Substitutions in a nanobody directed at a PepSY-like protein from Echinicola pacifica

The target is a putative beta-lactamase-inhibitor-like PepSY-like domain-containing protein, or possibly one domain of it, with the sequence: MALGFSSLTSCDIEEVLTDSEIPAEIKSFITMHFPDHDILHAVKDKEGITKAYDIILEDNIQLEFNKNLEIISIDAMHKLPNEVVPENIRAYIAANFAGHTITEWEIEAGIQQIELENGIEIDFTLEGEFIKIKY

The starting binder is a 121-residue nanobody (VHH): QVQLVESGGGSVQAGGSLRLSCAASGVTSSIRRMGWFRQAPGKQREFVAAIIVFNDDTYYADSVKGRFTITRDNAKNTMYLQMDSLKPEDTAVYYCNAKTSRGEGRAQHYWGQGTQVTVSS

In silico complex, binder last:
């Protein structure tokens, strides 16, 4: 047995969670929107401003929740389920980027951002109004 | 603060092979996914392949499955795209891409400058 000298301190910024430690609200979100995907990894960010959770599901679906257990980021390799992206944003993409799919959605600082499968990012207001495109 | 440099592009006859490399430098510990995109003249950029840092899972566009293989060498922070059985339709500028983890801000894409691949019939 090697006793690694470990100065474990309260400064550890990430805590890997067991299944029972994952908040029920997060599990409910996953069951509702990604029911065929098991949780592969769950981390709580103890020193984030919002104390966020970072969840990795099968098929590399990555979810982030804020400290109030609200979804703030969904990132996938494939098209996101319609119900996790607001309808007016989906309509904008259908009208202006026909044939492209939304693979990421996030909210930060009063802005919604989506990403298409080809890497294009598009910013919207919280109400779903177009702001700008980043190619 | 990630820089990406592609190499390995060039011209080849249909049915031939090329191997692209993408070296990452800078703050590479935050990279969670690396990949390749391509853009042919007059066409939209399209996804080609990706590799996930967490578990090395790979993803491919349908048009390249079975012909292209993405790998990476973690020790060198370098990703590779082996392209076999090349077709004229594979002619494009190929861009390396890295997607970083979210910090207190948005996750970011970093792009290389691109490397030309030309496949003659």
């Amino acid at each position: 047995m090697a006793l690694g000298f470990s100065s474990l301190t309260s400064c550890d910024i990430e805590e890997v969670l067991t299944d029972s430690e994952i908040p029920a609200e997060i599990k409910s979100f996953i069951t509702m929107h990604f029911p065929d995907h098991d949780i592969l990894h769950a981390v709580k960010d103890k020193e984030g401003i919002t104390k966020a959770y970072d969840i990795i599901l099968e098929d590399n679906i990555q979810l982030e929740f804020n400290k109030n257990l609200e979804i703030i980021s969904i990132d996938a390799m494939h098209k996101l389920p319609n119900e996790v992206v607001p309808e007016n944003i989906r309509a904008y993409i259908a009208a202006n980027f026909a044939g492209h799919t939304i693979t990421e959605w996030e909210i930060e600082a009063g802005i919604q951002q989506i990403e298409l499968e080809n890497g294009i990012e598009i910013d919207f207001t919280l109400e779903g109004e177009f702001i700008k495109i980043k190619y | 603060q990630v820089q990406l440099v592609e190499s390995g592009g060039g011209s080849v006859q249909a049915g031939g092979s090329l191997r692209l490399s993408c070296a990452a430098s800078g703050v590479t510990s935050s990279i969670r996914r690396m990949g390749w995109f391509r853009q042919a003249p007059g066409k939209q950029r399209e996804f080609v392949a990706a590799i996930i840092v967490f578990n090395d899972d790979t993803y491919y566009a349908d048009s390249v499955k079975g012909r292209f293989t993405i790998t990476r060498d973690n020790a060198k922070n370098t990703m590779y795209l082996q392209m076999d059985s090349l077709k004229p339709e594979d002619t494009a500028v190929y861009y390396c891409n890295a997607k970083t983890s979210r910090g207190e801000g948005r996750a970011q894409h970093y792009w290389g400058q691109g490397t030309q691949v030309t496949v003659s019939s």

Numbering is sequential along each chain and follows no antibody scheme. Every statement about binding comes from a predicted interface, so structures and outcomes alike are computed, not measured.

The site spans acidic strands and their neighbouring loops. On the binder, Arg32 and Arg33 in CDR1 and Lys99 in CDR3 form salt bridges with target Asp75. Ile52, Phe54 and Tyr59 in CDR2 cover a patch that includes target Ile56, Asp59, Asn60 and Met77. From the framework, Phe47 rests on target Met77, while Phe37 and Arg45 meet target Asn118.

Step 1. Our model suggests that R32N has little effect on recognition of the target. Binder Arg32 pairs with target Asp75 and both hydrogen-bonds to and lies against Gln62, whereas the shorter, neutral asparagine only grazes Gln62. The charge here seems dispensable, although a new salt bridge from binder Arg102 to target Glu108 may compensate. The starting design remains the current lead.

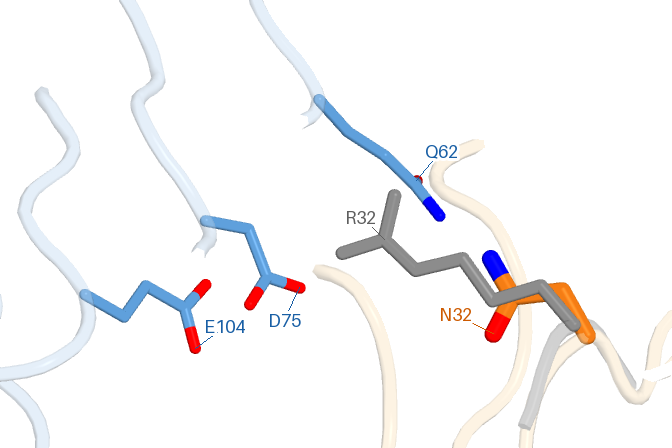
R32N is shown with the old side chain in gray, the new one in orange, and target Gln62, Asp75 and Glu104 in blue. These views use one predicted model apiece and draw its polar contacts as dashes; a bond that most other predictions lack is treated as absent in the text.

Step 2. If R33M is made, the binder is predicted to bind the target less well. Methionine preserves the packing against target Met77 but cannot form the salt bridge to Asp75, and binder Tyr59 also loses a hydrogen bond to target Asp59. Nonpolar contact alone appears insufficient at position 33, and arginine is retained.

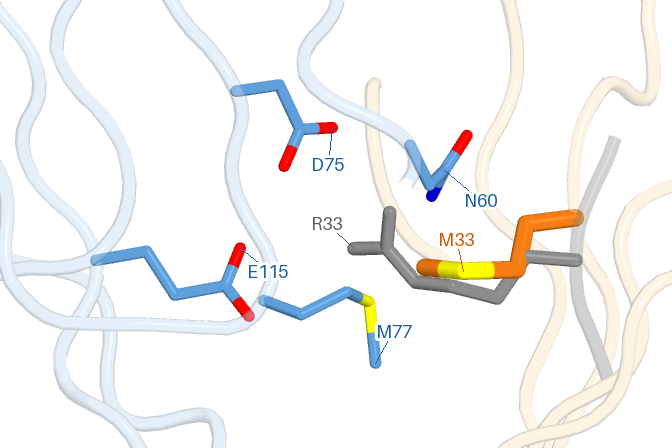
R33M is shown with target Asn60, Asp75, Met77 and Glu115.

Step 3. Following F54M, Y59D and K99E together, predicted binding is greatly reduced. The variant cannot be placed reliably, so its contacts are unknown. In the current lead, Lys99 pairs with target Asp75 and Glu104, and Tyr59 hydrogen-bonds to target Asp59, so acids at these positions would plausibly be repelled. No single substitution can be blamed, and all three are discarded.

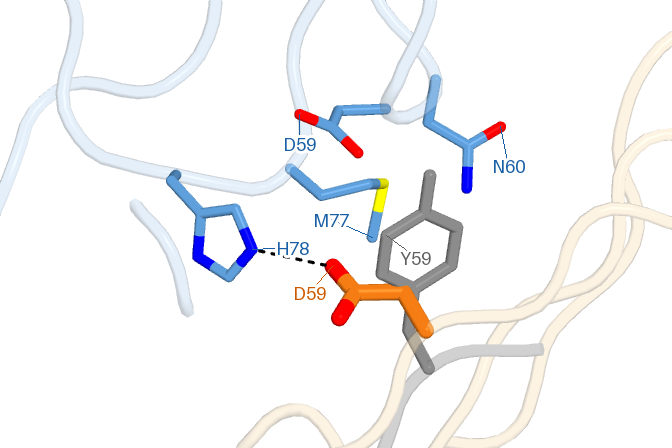
Y59D is shown with target Asp59, Asn60, Met77 and His78.

Step 4. Carrying R33L, Y59M and R102Y, the modelled complex appears far less stable than that of the current lead. No dependable pose emerges. Leucine cannot reproduce the salt bridge of binder Arg33, nor methionine the hydroxyl of Tyr59, while Arg102 in CDR3 has no persistent contact to lose. Removing two positive charges near an acidic surface may contribute, but the effects cannot be separated. The set is dropped.

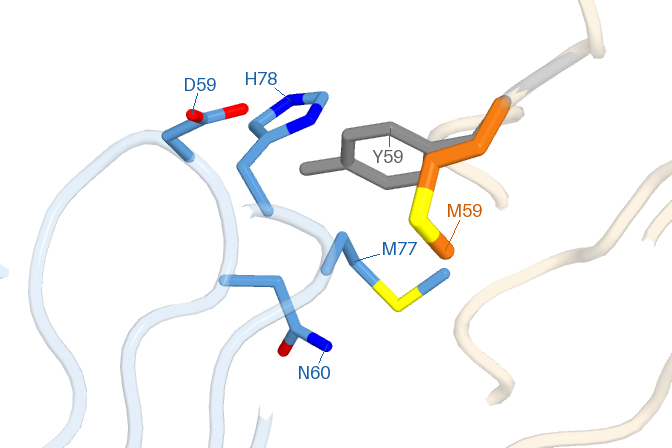
Y59M is laid onto the earlier design's pose beside target Asp59, Asn60, Met77 and His78.

Step 5. With Y59T in place, the binder roughly matches the current lead in predicted binding. Tyrosine hydrogen-bonds to target Asp59 and lies across Asp59, Asn60, Met77 and His78, whereas threonine merely brushes Asn60. New CDR3 contacts may offset this loss, as binder Arg102 reaches target Ile72 and Glu108, and His109 hydrogen-bonds to target Glu104. Tyrosine stays.

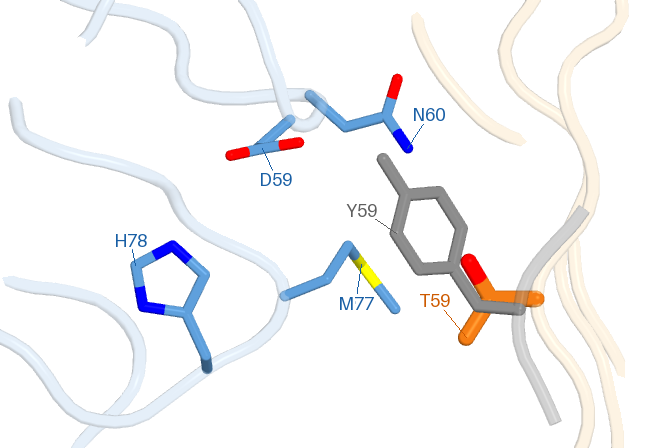
Y59T is shown with target Asp59, Asn60, Met77 and His78.

Step 6. Our model suggests that I52V leaves recognition essentially unchanged. Valine is one carbon smaller than isoleucine and still sits against target Asn60, so the extra carbon seems unnecessary. Binder Arg32 and Arg102 gain salt bridges to target Glu64 and Glu108, respectively, without evident benefit. The substitution is not adopted.

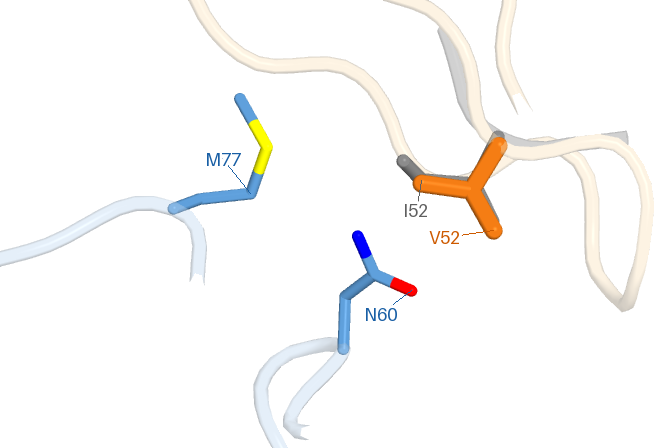
I52V is shown with target Asn60 and Met77.

Step 7. If A50S, F54I and Y59E are made together, the binder is expected to bind far worse. In the current lead, these CDR2 positions supply a glancing contact with target Met77, packing against His41 and Ile56, and hydrogen bonds to Asp59, respectively. The variant has no trustworthy pose for comparison. Repulsion between the new glutamate and target Asp59 is one possible cause, and none of the three is kept.

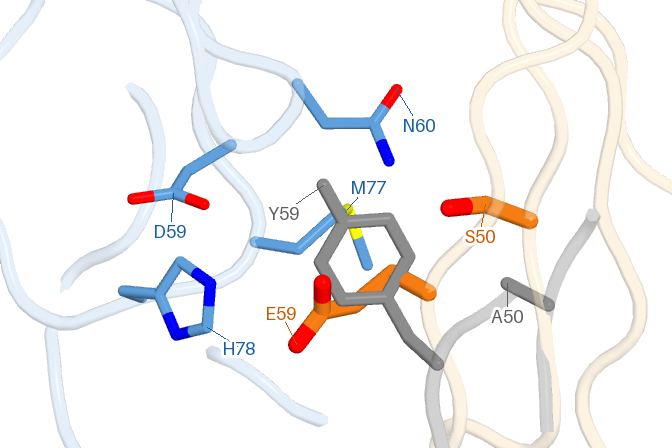
Y59E and A50S are shown with target Asp59, Asn60, Met77 and His78.

Step 8. Following I52L, computed binding falls sharply. Leucine still contacts target Asn60, but binder Arg32 loses its salt bridge to Asp75 and binder Arg106 leaves target Glu106 and Gln113. New CDR3 contacts form with target Glu108 and Thr50. Leucine branches farther from the backbone than isoleucine or valine and may fit poorly, although the contacts do not explain so large a loss. The current lead is unchanged.

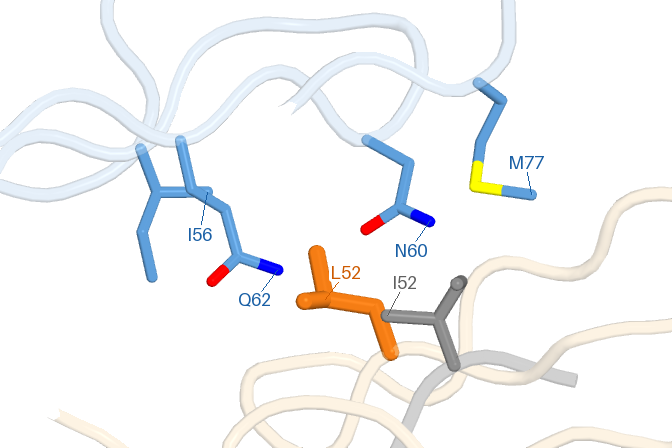
I52L is shown with target Ile56, Asn60, Gln62 and Met77.

Step 9. Carrying R32Y, the modelled complex appears more stable than that of the current lead. Tyrosine trades the arginine's salt bridge and Gln62 contacts for a hydrogen bond to target Asp75. Binder Asn55 gains a hydrogen bond to target Asn60 and Arg102 engages target Ser73 and Glu108, while Phe54 leaves target His41. Since asparagine brings no gain, the benefit may come from a ring that holds a hydroxyl within reach of Asp75. This variant becomes the current lead.

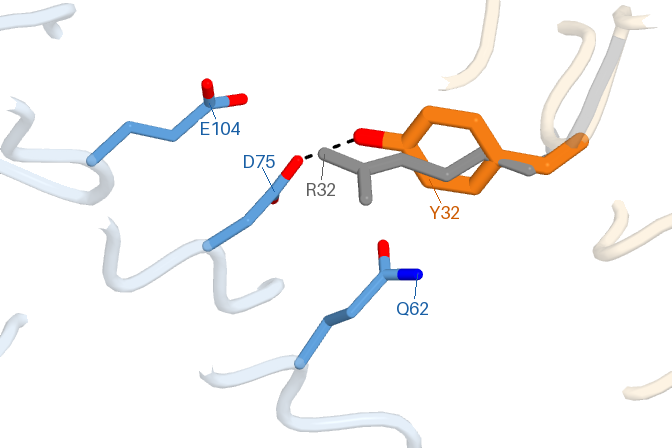
R32Y is shown with target Gln62, Asp75 and Glu104.

Step 10. With F54L, S101P and G103I in place, the binder is predicted to outperform the current lead. None of the replaced residues holds a persistent contact at this stage. Afterwards, Leu54 meets target Met1 and Pro101 meets target Phe5, while Ile103 finds no regular partner. Binder Arg102 moves from target Glu64 and Ser73 to Glu106. Added nonpolar contact and a stiffer CDR3 could both help, but credit belongs to the set, which is carried forward whole.

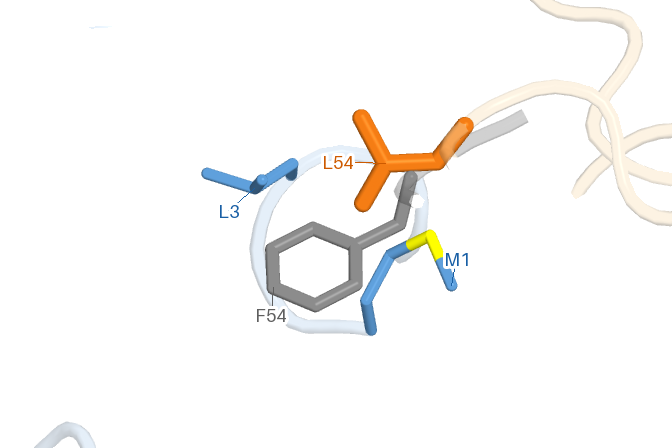
F54L is shown with target Met1 and Leu3.

Step 11. Our model suggests that R33Y severely hinders recognition of the target. Binder Arg33 now bridges target Asp75 and Glu115 while resting on Met77, and the tyrosine variant yields no reliable pose. Together with R33M, this suggests that position 33 needs its positive charge, unlike position 32. Arginine is retained.

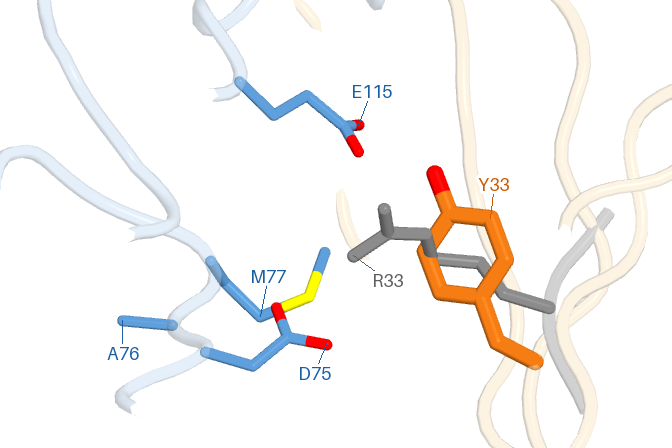
R33Y is shown with target Asp75, Ala76, Met77 and Glu115.

Step 12. If K99Y is made, the binder is expected to bind much more weakly. Lysine forms salt bridges with target Glu104 and Glu115, and the variant's placement is too uncertain to assign contacts. A bulky neutral ring probably leaves these clustered acids without a countercharge and may also crowd them. Lysine stays.

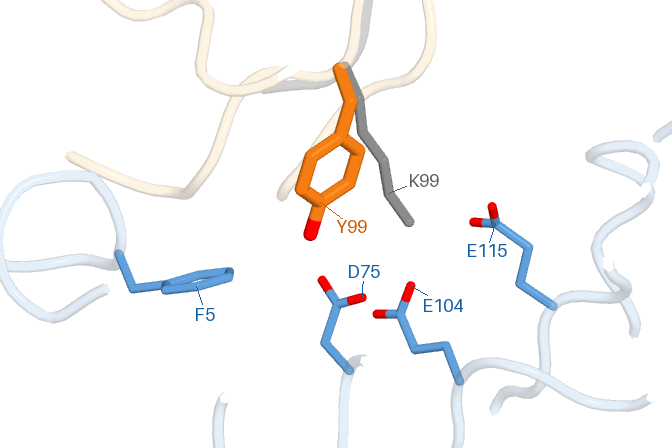
K99Y is laid onto the earlier design's pose beside target Phe5, Asp75, Glu104 and Glu115.

Step 13. Following I52A, predicted binding is enhanced. Alanine keeps the contact with target Asn60, and the pose shifts. Binder Tyr32 gains a backbone hydrogen bond to Asn60 and settles against target Gln62 and Asp75. In exchange, binder Asn55 and Asp57 lose hydrogen bonds to Asn60, and Arg33 loses its bridge to target Glu115. With valine neutral and leucine harmful, substantial trimming may be needed before the binder can reseat. This variant becomes the current lead.

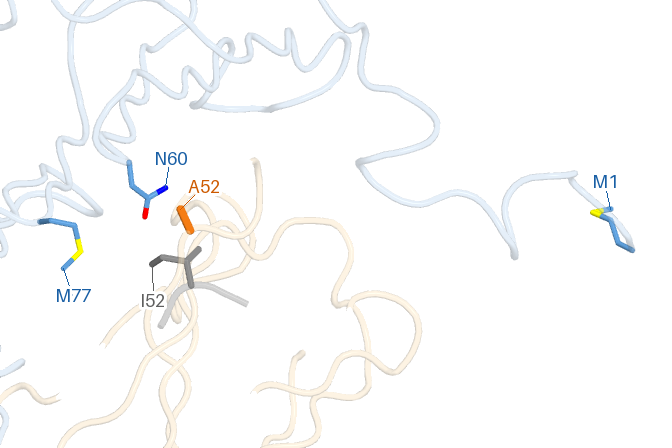
I52A is shown with target Met1, Asn60 and Met77.

Step 14. Carrying I103P, the modelled complex appears about as stable as that of the current lead. Neither residue makes lasting contact with the target, which suggests that this CDR3 side chain contributes little directly. Isoleucine is retained.

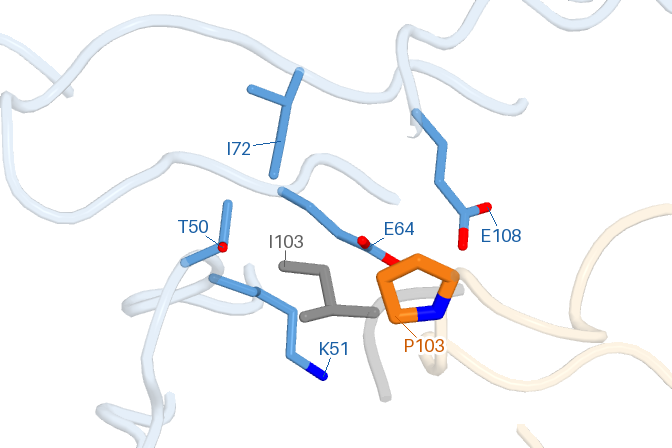
I103P is shown with target Thr50, Lys51, Glu64, Ile72 and Glu108.

Step 15. With Y59H in place, the binder is predicted to underperform the current lead by a wide margin. Histidine gives up the tyrosine's contacts with target Asp59 and Asn60, staying against Met77 and hydrogen-bonding to its backbone. The pose shifts, binder Phe47 leaves Met77, and Tyr32 loses its backbone bond to Asn60. Binder Asp57 now bonds to the backbone of target Asp59, but this brings two negative charges close, probably at a cost. The substitution is rejected.

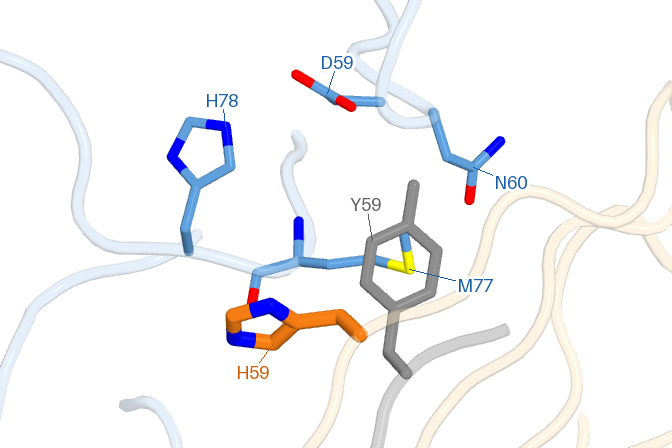
Y59H is shown with target Asp59, Asn60, Met77 and His78.

Step 16. Our model suggests that Y59R strongly hinders recognition. Despite its charge, arginine does not pair with target Asp59. It bonds to the backbone of Met77 and lies against Met77 and His78, while binder Phe47 and Ala50 lose contact with Met77. Because threonine is tolerated, albeit in an earlier design, histidine and arginine may do harm by disturbing this packing as well as by removing tyrosine. Tyrosine stays.

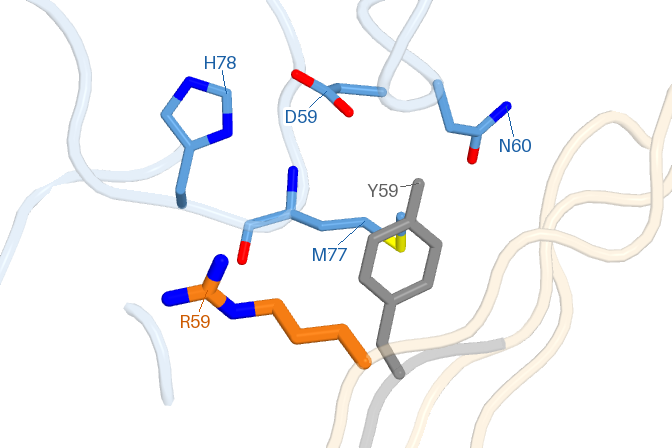
Y59R is shown with target Asp59, Asn60, Met77 and His78.

The best design carries R32Y, I52A, F54L, S101P and G103I, has a confidently modelled interface, and is predicted to bind far better than the start: QVQLVESGGGSVQAGGSLRLSCAASGVTSSIYRMGWFRQAPGKQREFVAAIAVLNDDTYYADSVKGRFTITRDNAKNTMYLQMDSLKPEDTAVYYCNAKTPRIEGRAQHYWGQGTQVTVSS

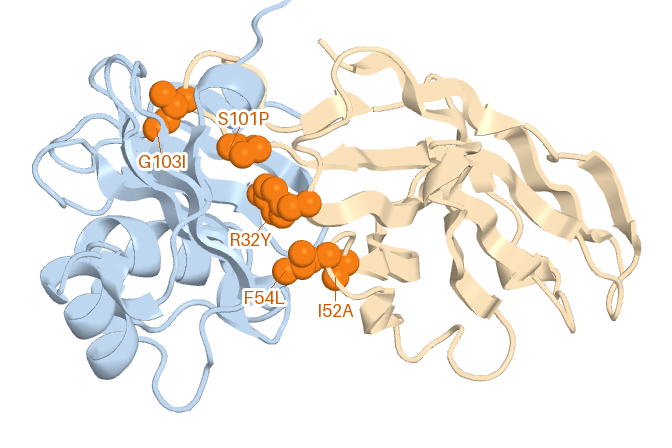
The final complex is shown with the target in pale blue, the binder in pale orange, and side chains that differ from the start as orange spheres.

The predictions favor a binder that places positive charge precisely on the target's acidic strands. In the final model, binder Arg33 pairs with target Asp75 and hydrogen-bonds to Asn60, while Lys99 bridges target Asp75, Glu104 and Glu115. Binder His109 adds hydrogen bonds to the same acidic cluster, although it is never varied. At binder position 32, a tyrosine that bonds to Asp75 and lies against Gln62 is preferred to another charge.

Around target Asn60 and Met77, the predictions favor a small alanine at binder position 52, tyrosine at 59, and undisturbed packing by Phe47 and Ala50. Binder Leu54, Pro101 and Ile103 are supported only as a group. The first two finally rest on target Leu40 and Asp54, respectively, and position 103 accepts proline equally well.

The predictions argue against neutral replacements for binder Arg33 or Lys99, leucine at 52, and histidine or arginine at 59. Acids at binder positions 59 and 99 also look unfavorable, though that evidence comes only from combined substitutions.